Antibody swaps against a cupin domain-containing protein

The target is a cupin domain-containing protein from Pseudomonadota.

Target sequence (residues cited without a prefix): MSEPASTGSTSAPSAAASRTPGAKRAGPGEHLFELATVNHMLGGPDYSSANGSCVEGDRMIVALMRMPVGTGAEPHSHPNEQWIYLLEGACRATIAGKQLEAKAGSLLYIPADAVHAIKVTSDHDVVFFTVKDASHNLFGIKA

Starting antibody Fv (heavy chain H: and light chain L:, each numbered sequentially): VH: EVQLQQSGPELVQPGASVKISCKTSGYTFTDSPMHWVKQSHGKSLEWIGGIRVRSGETSYKQSFKDKATLTVDKSSSTAYMELNSLTSEDSAVYYCATLAFEYWGQGTLVTVSA VL: DILLTQSPAILSVSPGERVSFSCRASQSVRQFVHWFQQRINGSPRLLIEYATIRLSGIPSRFSGSGSGTDFTLTINSVESEDIADYYCQQDKSPRETFGSGTKLEIK

A model of the two together, with the target as the first chain:
């Protein structure tokens, strides 16, 4: 037993802490998460307006994020491969130099290390679910 | 093809009002806000305000709050800007723009006679 | 309010020359700067988004750079069709603002 006993705080140490600050690490016996209440964090503090909930497993990171009207994500990249499924709204996405128009029902694919940017074009917020592999934490590297 | 077609030039008297139209096609009108921009002769562009088409919610630059009124007609896919109490300072070209300023109307010249 | 200062007011160059347009923000806007071209009697045309992202249909001779407060639009080899006014815009603050503009003239 290499770590001290928890005093009952919400930040008690564990052997499987999340890679991303603020993300929920899925622990033993945890199989259902209510994303609306599990946490709330920025998806890319240095480049993106995305905010919402994030849960990490062993090999995958998932997040449910909101981008407010008139905002977006500045050009950035990350080692993770990423999928973005739009639930609400519309955006202009630039991925590896290609301009794409996405709307509710669209699925965006971002290859590992591809530079990408997102501009919300809808008159309401973009809401998206995203999955990354766990080769890196949730946050990208500003380009 | 996204197109924004604005109404034609206006020559008006001081103190009058004018209503400029911006008819849209080639995209879903309710999918993006409409912005309005002023350009006085020989001067830079100045954002007036924007309207969220689905809700009708507006936002204005403070200096235009008492000058401009933005509305939409969803059935005709047309946005409107009304300018009231016109003075010579309001003589300008006025543009509508949408899809995060990717698409612009051709502009509407408003001339307020002295 | 975030003030955008463009310099110089007028650039005069020969065809084929490289030209650079400067935009300076009064406070950091990170990469929330966008560039527009406006030809005489024309509407503004969005060229560059997020300081560096060229929109579809914009010639590859146009490029943008910068972050924070200092931004540059570059035309590698100016063509006669590039005669226009060029504006920067910021939208990091909810009160979007445009720069004063730079007029490009071809000798």
């Amino acid at each position: 037993m290499s770590e001290p006993a928890s005093t009952g705080s919400t930040s008690a140490p564990s052997a499987a802490a999340s890679r991303t600050p603020g993300a929920k690490r899925a622990g033993p016996g945890e199989h259902l998460f209510e994303l609306a209440t599990v946490n709330h964090m920025l998806g890319g503090p240095d480049y993106s307006s995305a905010n919402g909930s994030c849960v990490e497993g062993d090999r995958m990171i998932v997040a449910l994020m909101r981008m407010p009207v008139g905002t977006g994500a500045e050009p950035h990249s990350h080692p993770n491969e990423q999928w973005i499924y739009l639930l609400e709204g519309a955006c202009r996405a630039t991925i590896a130099g290609k301009q794409l128009e996405a709307k509710a029902g669209s699925l965006l694919y971002i290859p590992a290390d591809a530079v990408h940017a997102i501009k919300v074009t809808s008159d309401h917020d973009v809401v998206f679910f995203t999955v990354k592999d766990a080769s890196h934490n949730l946050f990208g590297i500003k380009a | 093809e996204v197109q924004l077609q604005q109404s034609g030039p206006e020559l008006v008297q001081p103190g009058a009002s004018v209503k400029i139209s911006c008819k849209t096609s080639g995209y879903t009108f309710t999918d993006s806000p409409m912005h309005w921009v002023k350009q006085s002769h020989g001067k830079s562009l100045e954002w007036i305000g924007g309207i969220r088409v689905r809700s009708g919610e507006t936002s204005y630059k403070q200096s235009f709050k008492d000058k401009a009124t933005l509305t939409v007609d969803k059935s005709s896919s047309t946005a409107y800007m009304e300018l009231n109490s016109l003075t010579s300072e309001d003589s300008a070209v006025y543009y509508c723009a949408t899809l995060a300023f990717e698409y612009w109307g051709q502009g509407t010249l408003v001339t307020v006679s002295a | 309010d975030i003030l955008l200062t463009q310099s110089p007011a007028i650039l005069s160059v020969s065809p084929g020359e490289r030209v650079s347009f400067s935009c300076r923000a009064s406070q950091s806007v990170r990469q929330f700067v966008h560039w527009f071209q406006q030809r005489i009697n024309g509407s503004p045309r969005l060229l560059i988004e997020y300081a560096t992202i060229r929109l579809s249909g914009i010639p590859s001779r146009f490029s943008g750079s910068g972050s924070g407060t200092d931004f540059t639009l570059t035309i590698n080899s100016v063509e006669s069709e590039d005669i226009a006014d060029y504006y920067c815009q910021q939208d990091k603050s909810p009160r979007e603002t445009f720069g004063s503009g730079t007029k490009l003239e071809i000798k």

Every structure and effect on binding here comes from computation, not measurement.

Round 1. H:Met34, in CDR-H1, has no lasting contact with the target. What does H:M34I do? Prediction: The swap is predicted to be tolerated. Isoleucine makes no lasting contact either, which probably explains the lack of change. The starting design remains the current lead.

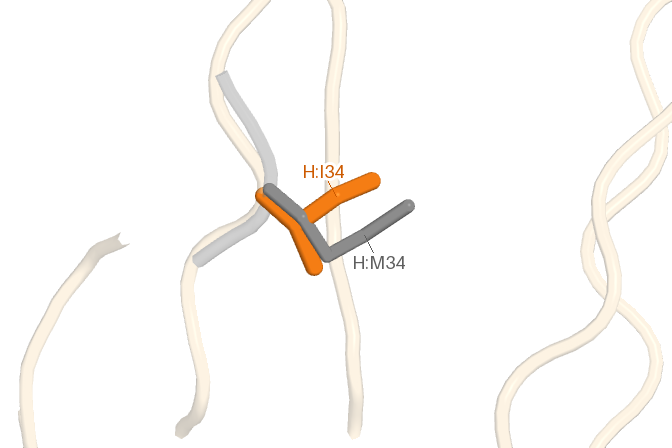
H:M34I, with no target residue near enough to draw; close-ups show old side chains in gray, new ones in orange and target residues in blue. Each close-up shows one of several predicted models, with close polar atoms joined by dashes; the text counts only contacts that most of the models share.

Round 2. H:Pro33, in CDR-H1, rests against the target's Asp123. How does H:P33V fare? Prediction: Predicted affinity is about the same, and the swap is not kept. Valine, also compact, still meets Asp123. That may be enough, although H:Ser32 loses its hydrogen bond to Thr121 and H:Arg54 loses contact with His124.

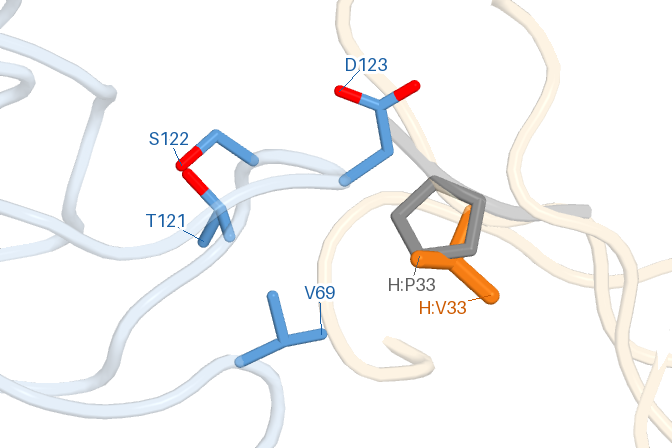
H:P33V with target Val69, Thr121, Ser122 and Asp123.

Round 3. In CDR-H3, H:Ala100 touches Lys119, while H:Glu102 forms a salt bridge with Arg92 and a hydrogen bond with Gln99, close to the like-charged Glu101. L:Gln31, in CDR-L1, contacts Glu74 and Lys142. What follows from H:A100S, H:E102L and L:Q31M? Prediction: Affinity is expected to hold steady, so the current lead stays. Serine bonds to the Val120 backbone and methionine adds contact with Pro75, but leucine only grazes Arg92. Gains and losses may cancel.

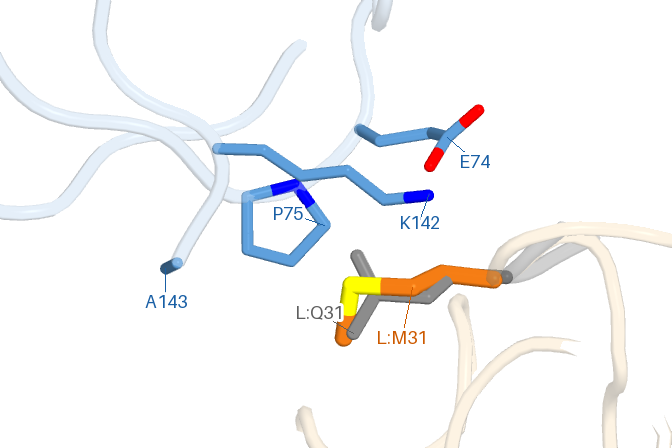
L:Q31M with target Glu74, Pro75 and Lys142.

Round 4. L:Arg30, in CDR-L1, pairs with Glu74 and bonds to the Asp46 backbone. In CDR-L2, L:Tyr50 lies across Ala73 to Pro75 and Ala117 to Lys119, and L:Ile53 touches Pro75 and Thr94. What is the effect of L:R30Q, L:Y50S and L:I53H? Prediction: Predicted affinity is far lower, and the swaps are dropped. No reliable binding arrangement emerges. Removing both a salt bridge and a broad aromatic surface is a plausible cause.

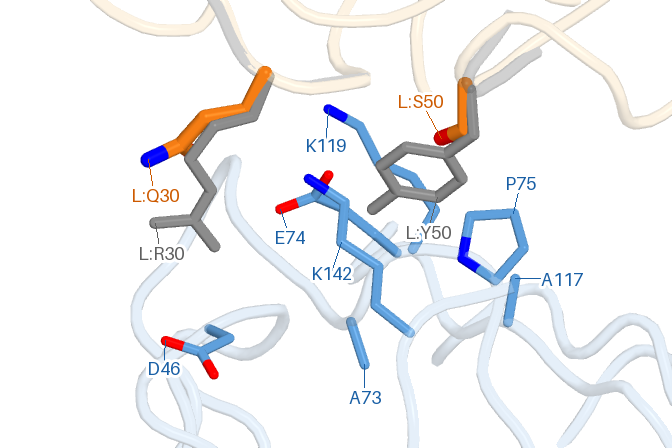
L:Y50S and L:R30Q, overlaid on the earlier pose, with target Asp46, Glu74, Pro75 and Lys119.

Round 5. H:Asp31, in CDR-H1, bonds backbone to backbone with Asp123, H:Ala100 meets Lys119, and L:Phe32, in CDR-L1, leans on Glu74. Do H:D31H, H:A100L and L:F32K help or hurt? Prediction: The set is predicted to be highly damaging and is discarded. The antibody cannot be placed with confidence, so any reason is tentative: leucine may crowd Lys119, and the new lysine may be hard to bury.

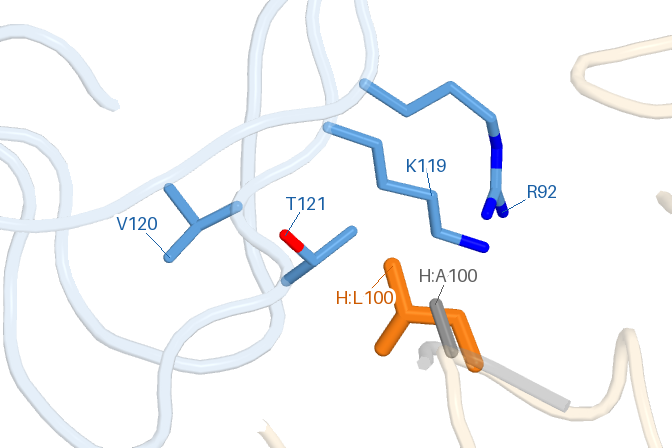
H:A100L with target Arg92, Lys119, Val120 and Thr121.

Round 6. H:Pro33 sits against Asp123. What happens with H:P33Y alone? Prediction: The variant is much less likely to bind, by the model, and proline stays. Its contacts are uncertain. Since valine is tolerated here, the likelier problem is tyrosine's bulk rather than the loss of proline's rigid ring.

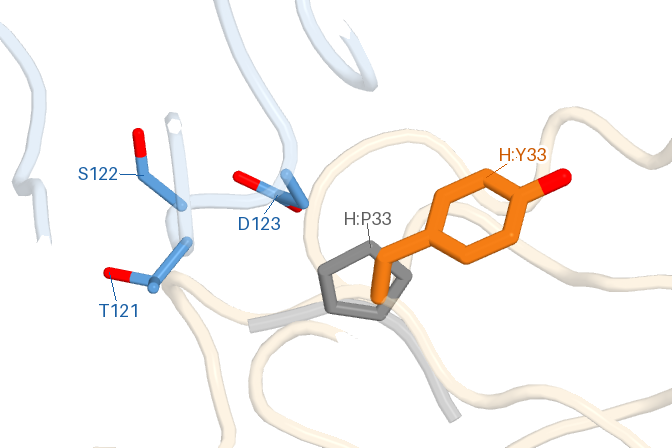
H:P33Y with target Thr121, Ser122 and Asp123.

Round 7. H:Arg54, in CDR-H2, contacts Asp123 and His124. H:Glu102 and the framework residue L:Glu49 both form salt bridges with Arg92. How do H:R54Y, H:E102D and L:E49Y perform? Prediction: They are expected to reduce affinity sharply and are not adopted. The modelled complex is too uncertain to read, but removing one acid and shortening the other may leave Arg92 poorly paired.

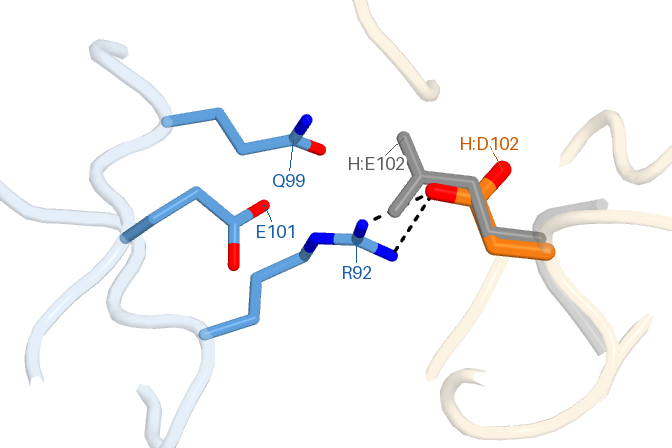
H:E102D with target Arg92, Gln99 and Glu101.

Round 8. H:Phe29, in CDR-H1, has no stable target contact. H:Glu102 engages Arg92 and Gln99 near Glu101, and L:Gln31 touches Glu74 and Lys142. What comes of H:F29L, H:E102L and L:Q31M? Prediction: Predicted affinity is higher, and this becomes the current lead. H:Leu102 lies against Arg92, L:Met31 adds Pro75, and H:Leu99 reaches Thr121, while H:Arg52 leaves Asp123. Nonpolar contact and less repulsion from Glu101 may outweigh the lost salt bridge. However, round 3 shares two of these swaps without a gain, and the contacts do not settle whether H:F29L helps or H:A100S hinders.

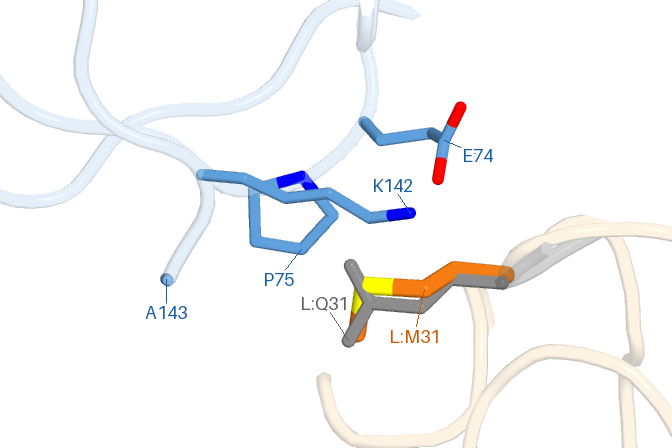
L:Q31M with target Glu74, Pro75, Lys142 and Ala143.

Round 9. H:Arg52, in CDR-H2, touches Val69, L:Arg30 pairs with Glu74, and L:Tyr50 bonds to the Ile118 backbone. What do H:R52G, L:R30D and L:Y50W bring? Prediction: Predicted affinity is much lower, so the current lead stands. Glycine only brushes Asp123, and aspartate puts a negative charge beside Glu74. Tryptophan covers much of tyrosine's patch but loses the Ile118 bond. Repulsion and the missing bond probably both contribute.

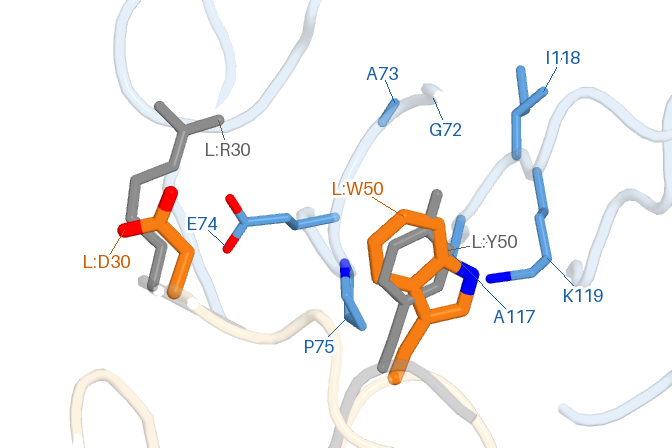
L:Y50W and L:R30D with target Glu74, Pro75, Ile118 and Lys119.

Round 10. H:Leu102 rests on Arg92, L:Phe32 rests on Glu74, and L:Asp91, in CDR-L3, forms a salt bridge with Lys119. How does binding respond to H:L102Y, L:F32Y and L:D91F? Prediction: The combination is predicted to be severely damaging and is set aside. There is no dependable structure to inspect, but phenylalanine cannot balance the charge on Lys119, and the added bulk may fit poorly.

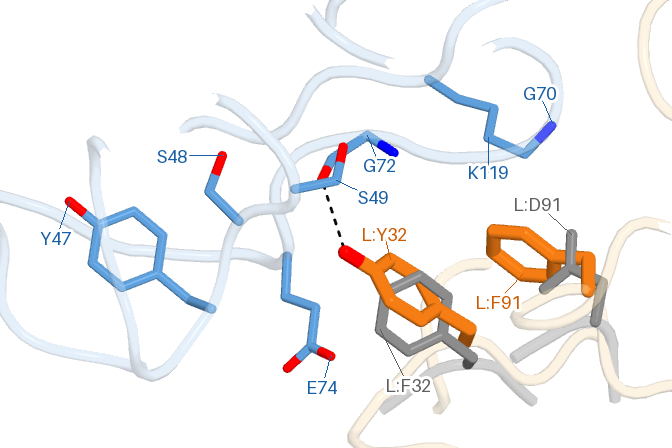
L:F32Y and L:D91F with target Tyr47, Ser48, Glu74 and Lys119.

Round 11. H:Ser32, in CDR-H1, bonds to the Thr121 backbone, H:Pro33 touches Asp123, and L:Arg30 pairs with Glu74. What about H:S32R, H:P33V and L:R30K? Prediction: By the model, this variant is far less likely to bind, and it is not kept. Its position on the target is unresolved. H:P33V alone is tolerated in round 2, so suspicion falls on the large arginine replacing serine, the shorter reach of lysine, or both.

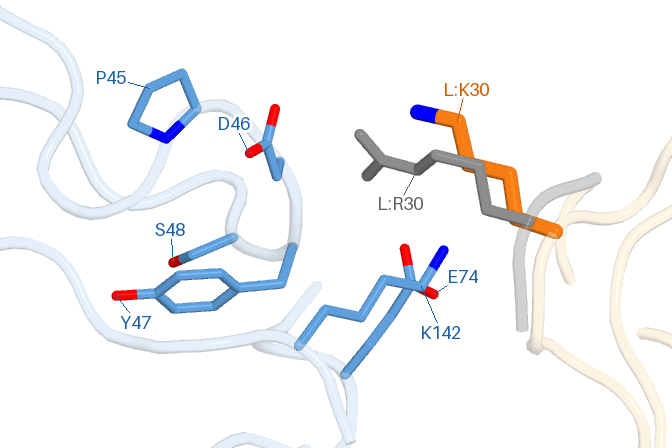
L:R30K with target Asp46, Tyr47, Glu74 and Lys142.

Round 12. In CDR-H2, H:Arg52 touches Val69 and the H:Val53 backbone bonds to Asp123. L:Leu55, in CDR-L2, only skims Arg92 and Gln99. What results from H:R52L, H:V53P and L:L55M? Prediction: The swaps are expected to enhance affinity, and all enter the current lead. H:Leu52 and H:Pro53 settle against Asp123 and L:Met55 against Arg92 and Gln99, though H:Leu99 loses Thr121. Closer packing, perhaps with a stiffer loop, may repay the lost backbone bond, but no single swap can be credited.

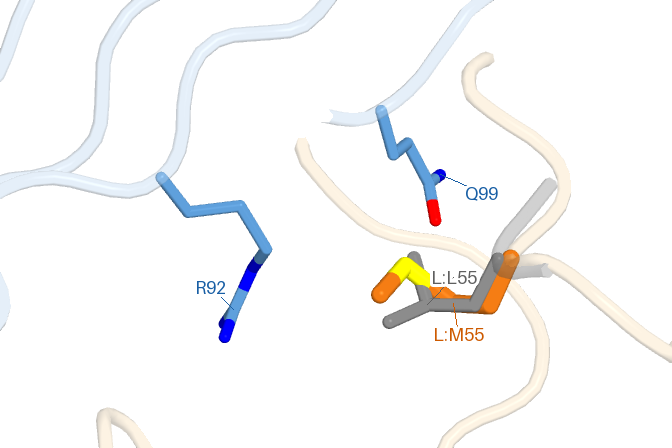
L:L55M with target Arg92 and Gln99.

Round 13. H:Pro33 meets Asp123, L:Glu49 pairs with Arg92 and touches Lys119, and L:Tyr50 covers the patch around Pro75 and Ile118. How do H:P33L, L:E49Q and L:Y50K fare? Prediction: Predicted affinity falls steeply, and the current lead is unchanged. No trustworthy pose is found. Neutralizing an acid and replacing the ring with a positive side chain probably suits a surface bearing Arg92 and Lys119 poorly.

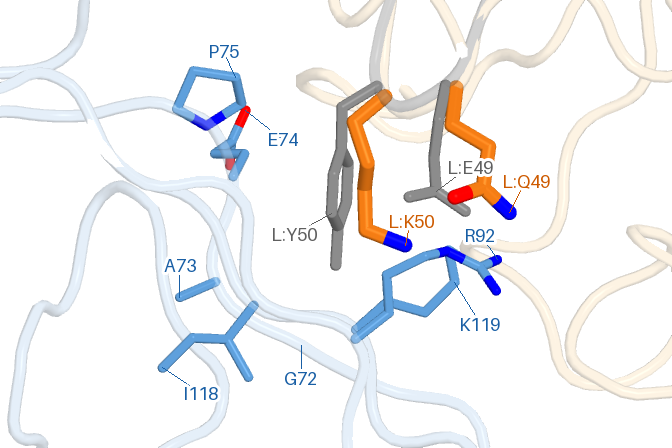
L:Y50K and L:E49Q, overlaid on the earlier pose, with target Pro75, Arg92, Ile118 and Lys119.

Round 14. H:Arg54 lies against Asp123 and His124. L:His34, in CDR-L1, hydrogen-bonds to Lys119, part of the patch under L:Tyr50. What do H:R54Y, L:H34E and L:Y50Q do? Prediction: They are expected to reduce affinity greatly and are dropped. H:Tyr54 keeps only the backbone bond to Asp123, and L:Glu34 scarcely reaches Lys119. L:Gln50 bonds to the Ala73 and Ile118 backbones but lacks the ring's packing, suggesting that hydrogen bonds alone cannot replace it.

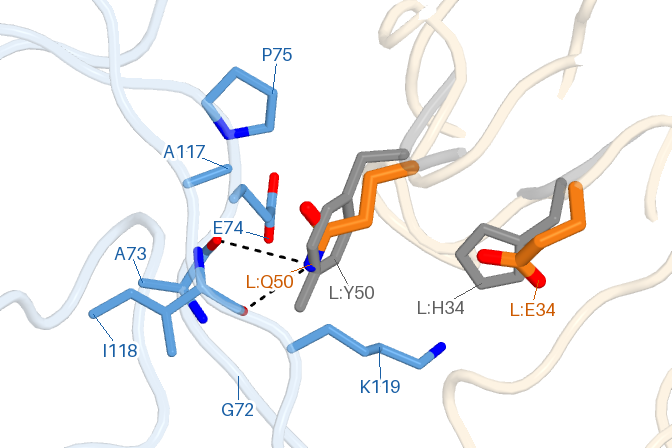
L:Y50Q and L:H34E with target Ala73, Pro75, Ile118 and Lys119.

Round 15. L:Phe32 presses against Glu74. What does L:F32N do on its own? Prediction: The swap is predicted to be advantageous and joins the current lead. Asparagine keeps the contact with Glu74 and adds a hydrogen bond to it. Nearby, L:Arg30 gains packing against Asp46, while L:Tyr50 loses packing against Ile118. A small hydrogen-bond donor probably suits this acidic spot better than a nonpolar ring.

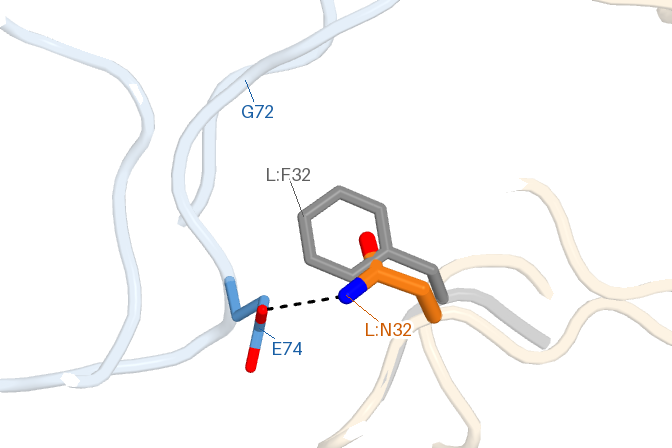
L:F32N with target Gly72 and Glu74.

The best design overall is that of round 15, with far higher predicted affinity than the start and a confidently modelled interface. It carries H:F29L, H:R52L, H:V53P, H:E102L, L:Q31M, L:F32N and L:L55M.

Final sequence: VH: EVQLQQSGPELVQPGASVKISCKTSGYTLTDSPMHWVKQSHGKSLEWIGGILPRSGETSYKQSFKDKATLTVDKSSSTAYMELNSLTSEDSAVYYCATLAFLYWGQGTLVTVSA VL: DILLTQSPAILSVSPGERVSFSCRASQSVRMNVHWFQQRINGSPRLLIEYATIRMSGIPSRFSGSGSGTDFTLTINSVESEDIADYYCQQDKSPRETFGSGTKLEIK

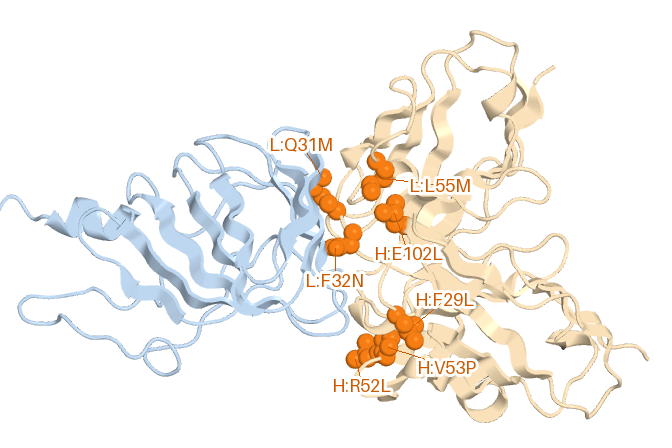
The final complex, with the target in pale blue, the antibody in pale orange and side chains that differ from the start as orange spheres.

What does this target want from a binder? The predictions favor a light chain that surrounds Glu74 with a positive charge at L:Arg30, a flexible nonpolar side chain at L:Met31 and a small hydrogen-bond donor at L:Asn32, the only gain traced to a single swap. They also favor L:Tyr50, which spans the patch around Pro75 and Lys119 and bonds to the Ile118 backbone, and acids at L:Glu49 and L:Asp91 to pair with Arg92 and Lys119.

Around these, the predictions favor nonpolar packing against Arg92 from H:Leu102 and L:Met55, and against Asp123 from H:Pro33, H:Leu52 and H:Pro53. The long H:Arg54 reaches His124, while the small H:Ser32 and H:Ala100 fit beside Thr121 and Lys119.

The clearest thing to avoid is a bulky aromatic residue in place of H:Pro33. Replacing L:Tyr50, placing an acid beside Glu74, or removing the acids at L:Glu49 and L:Asp91 also goes with large predicted losses, although each is seen only alongside other swaps.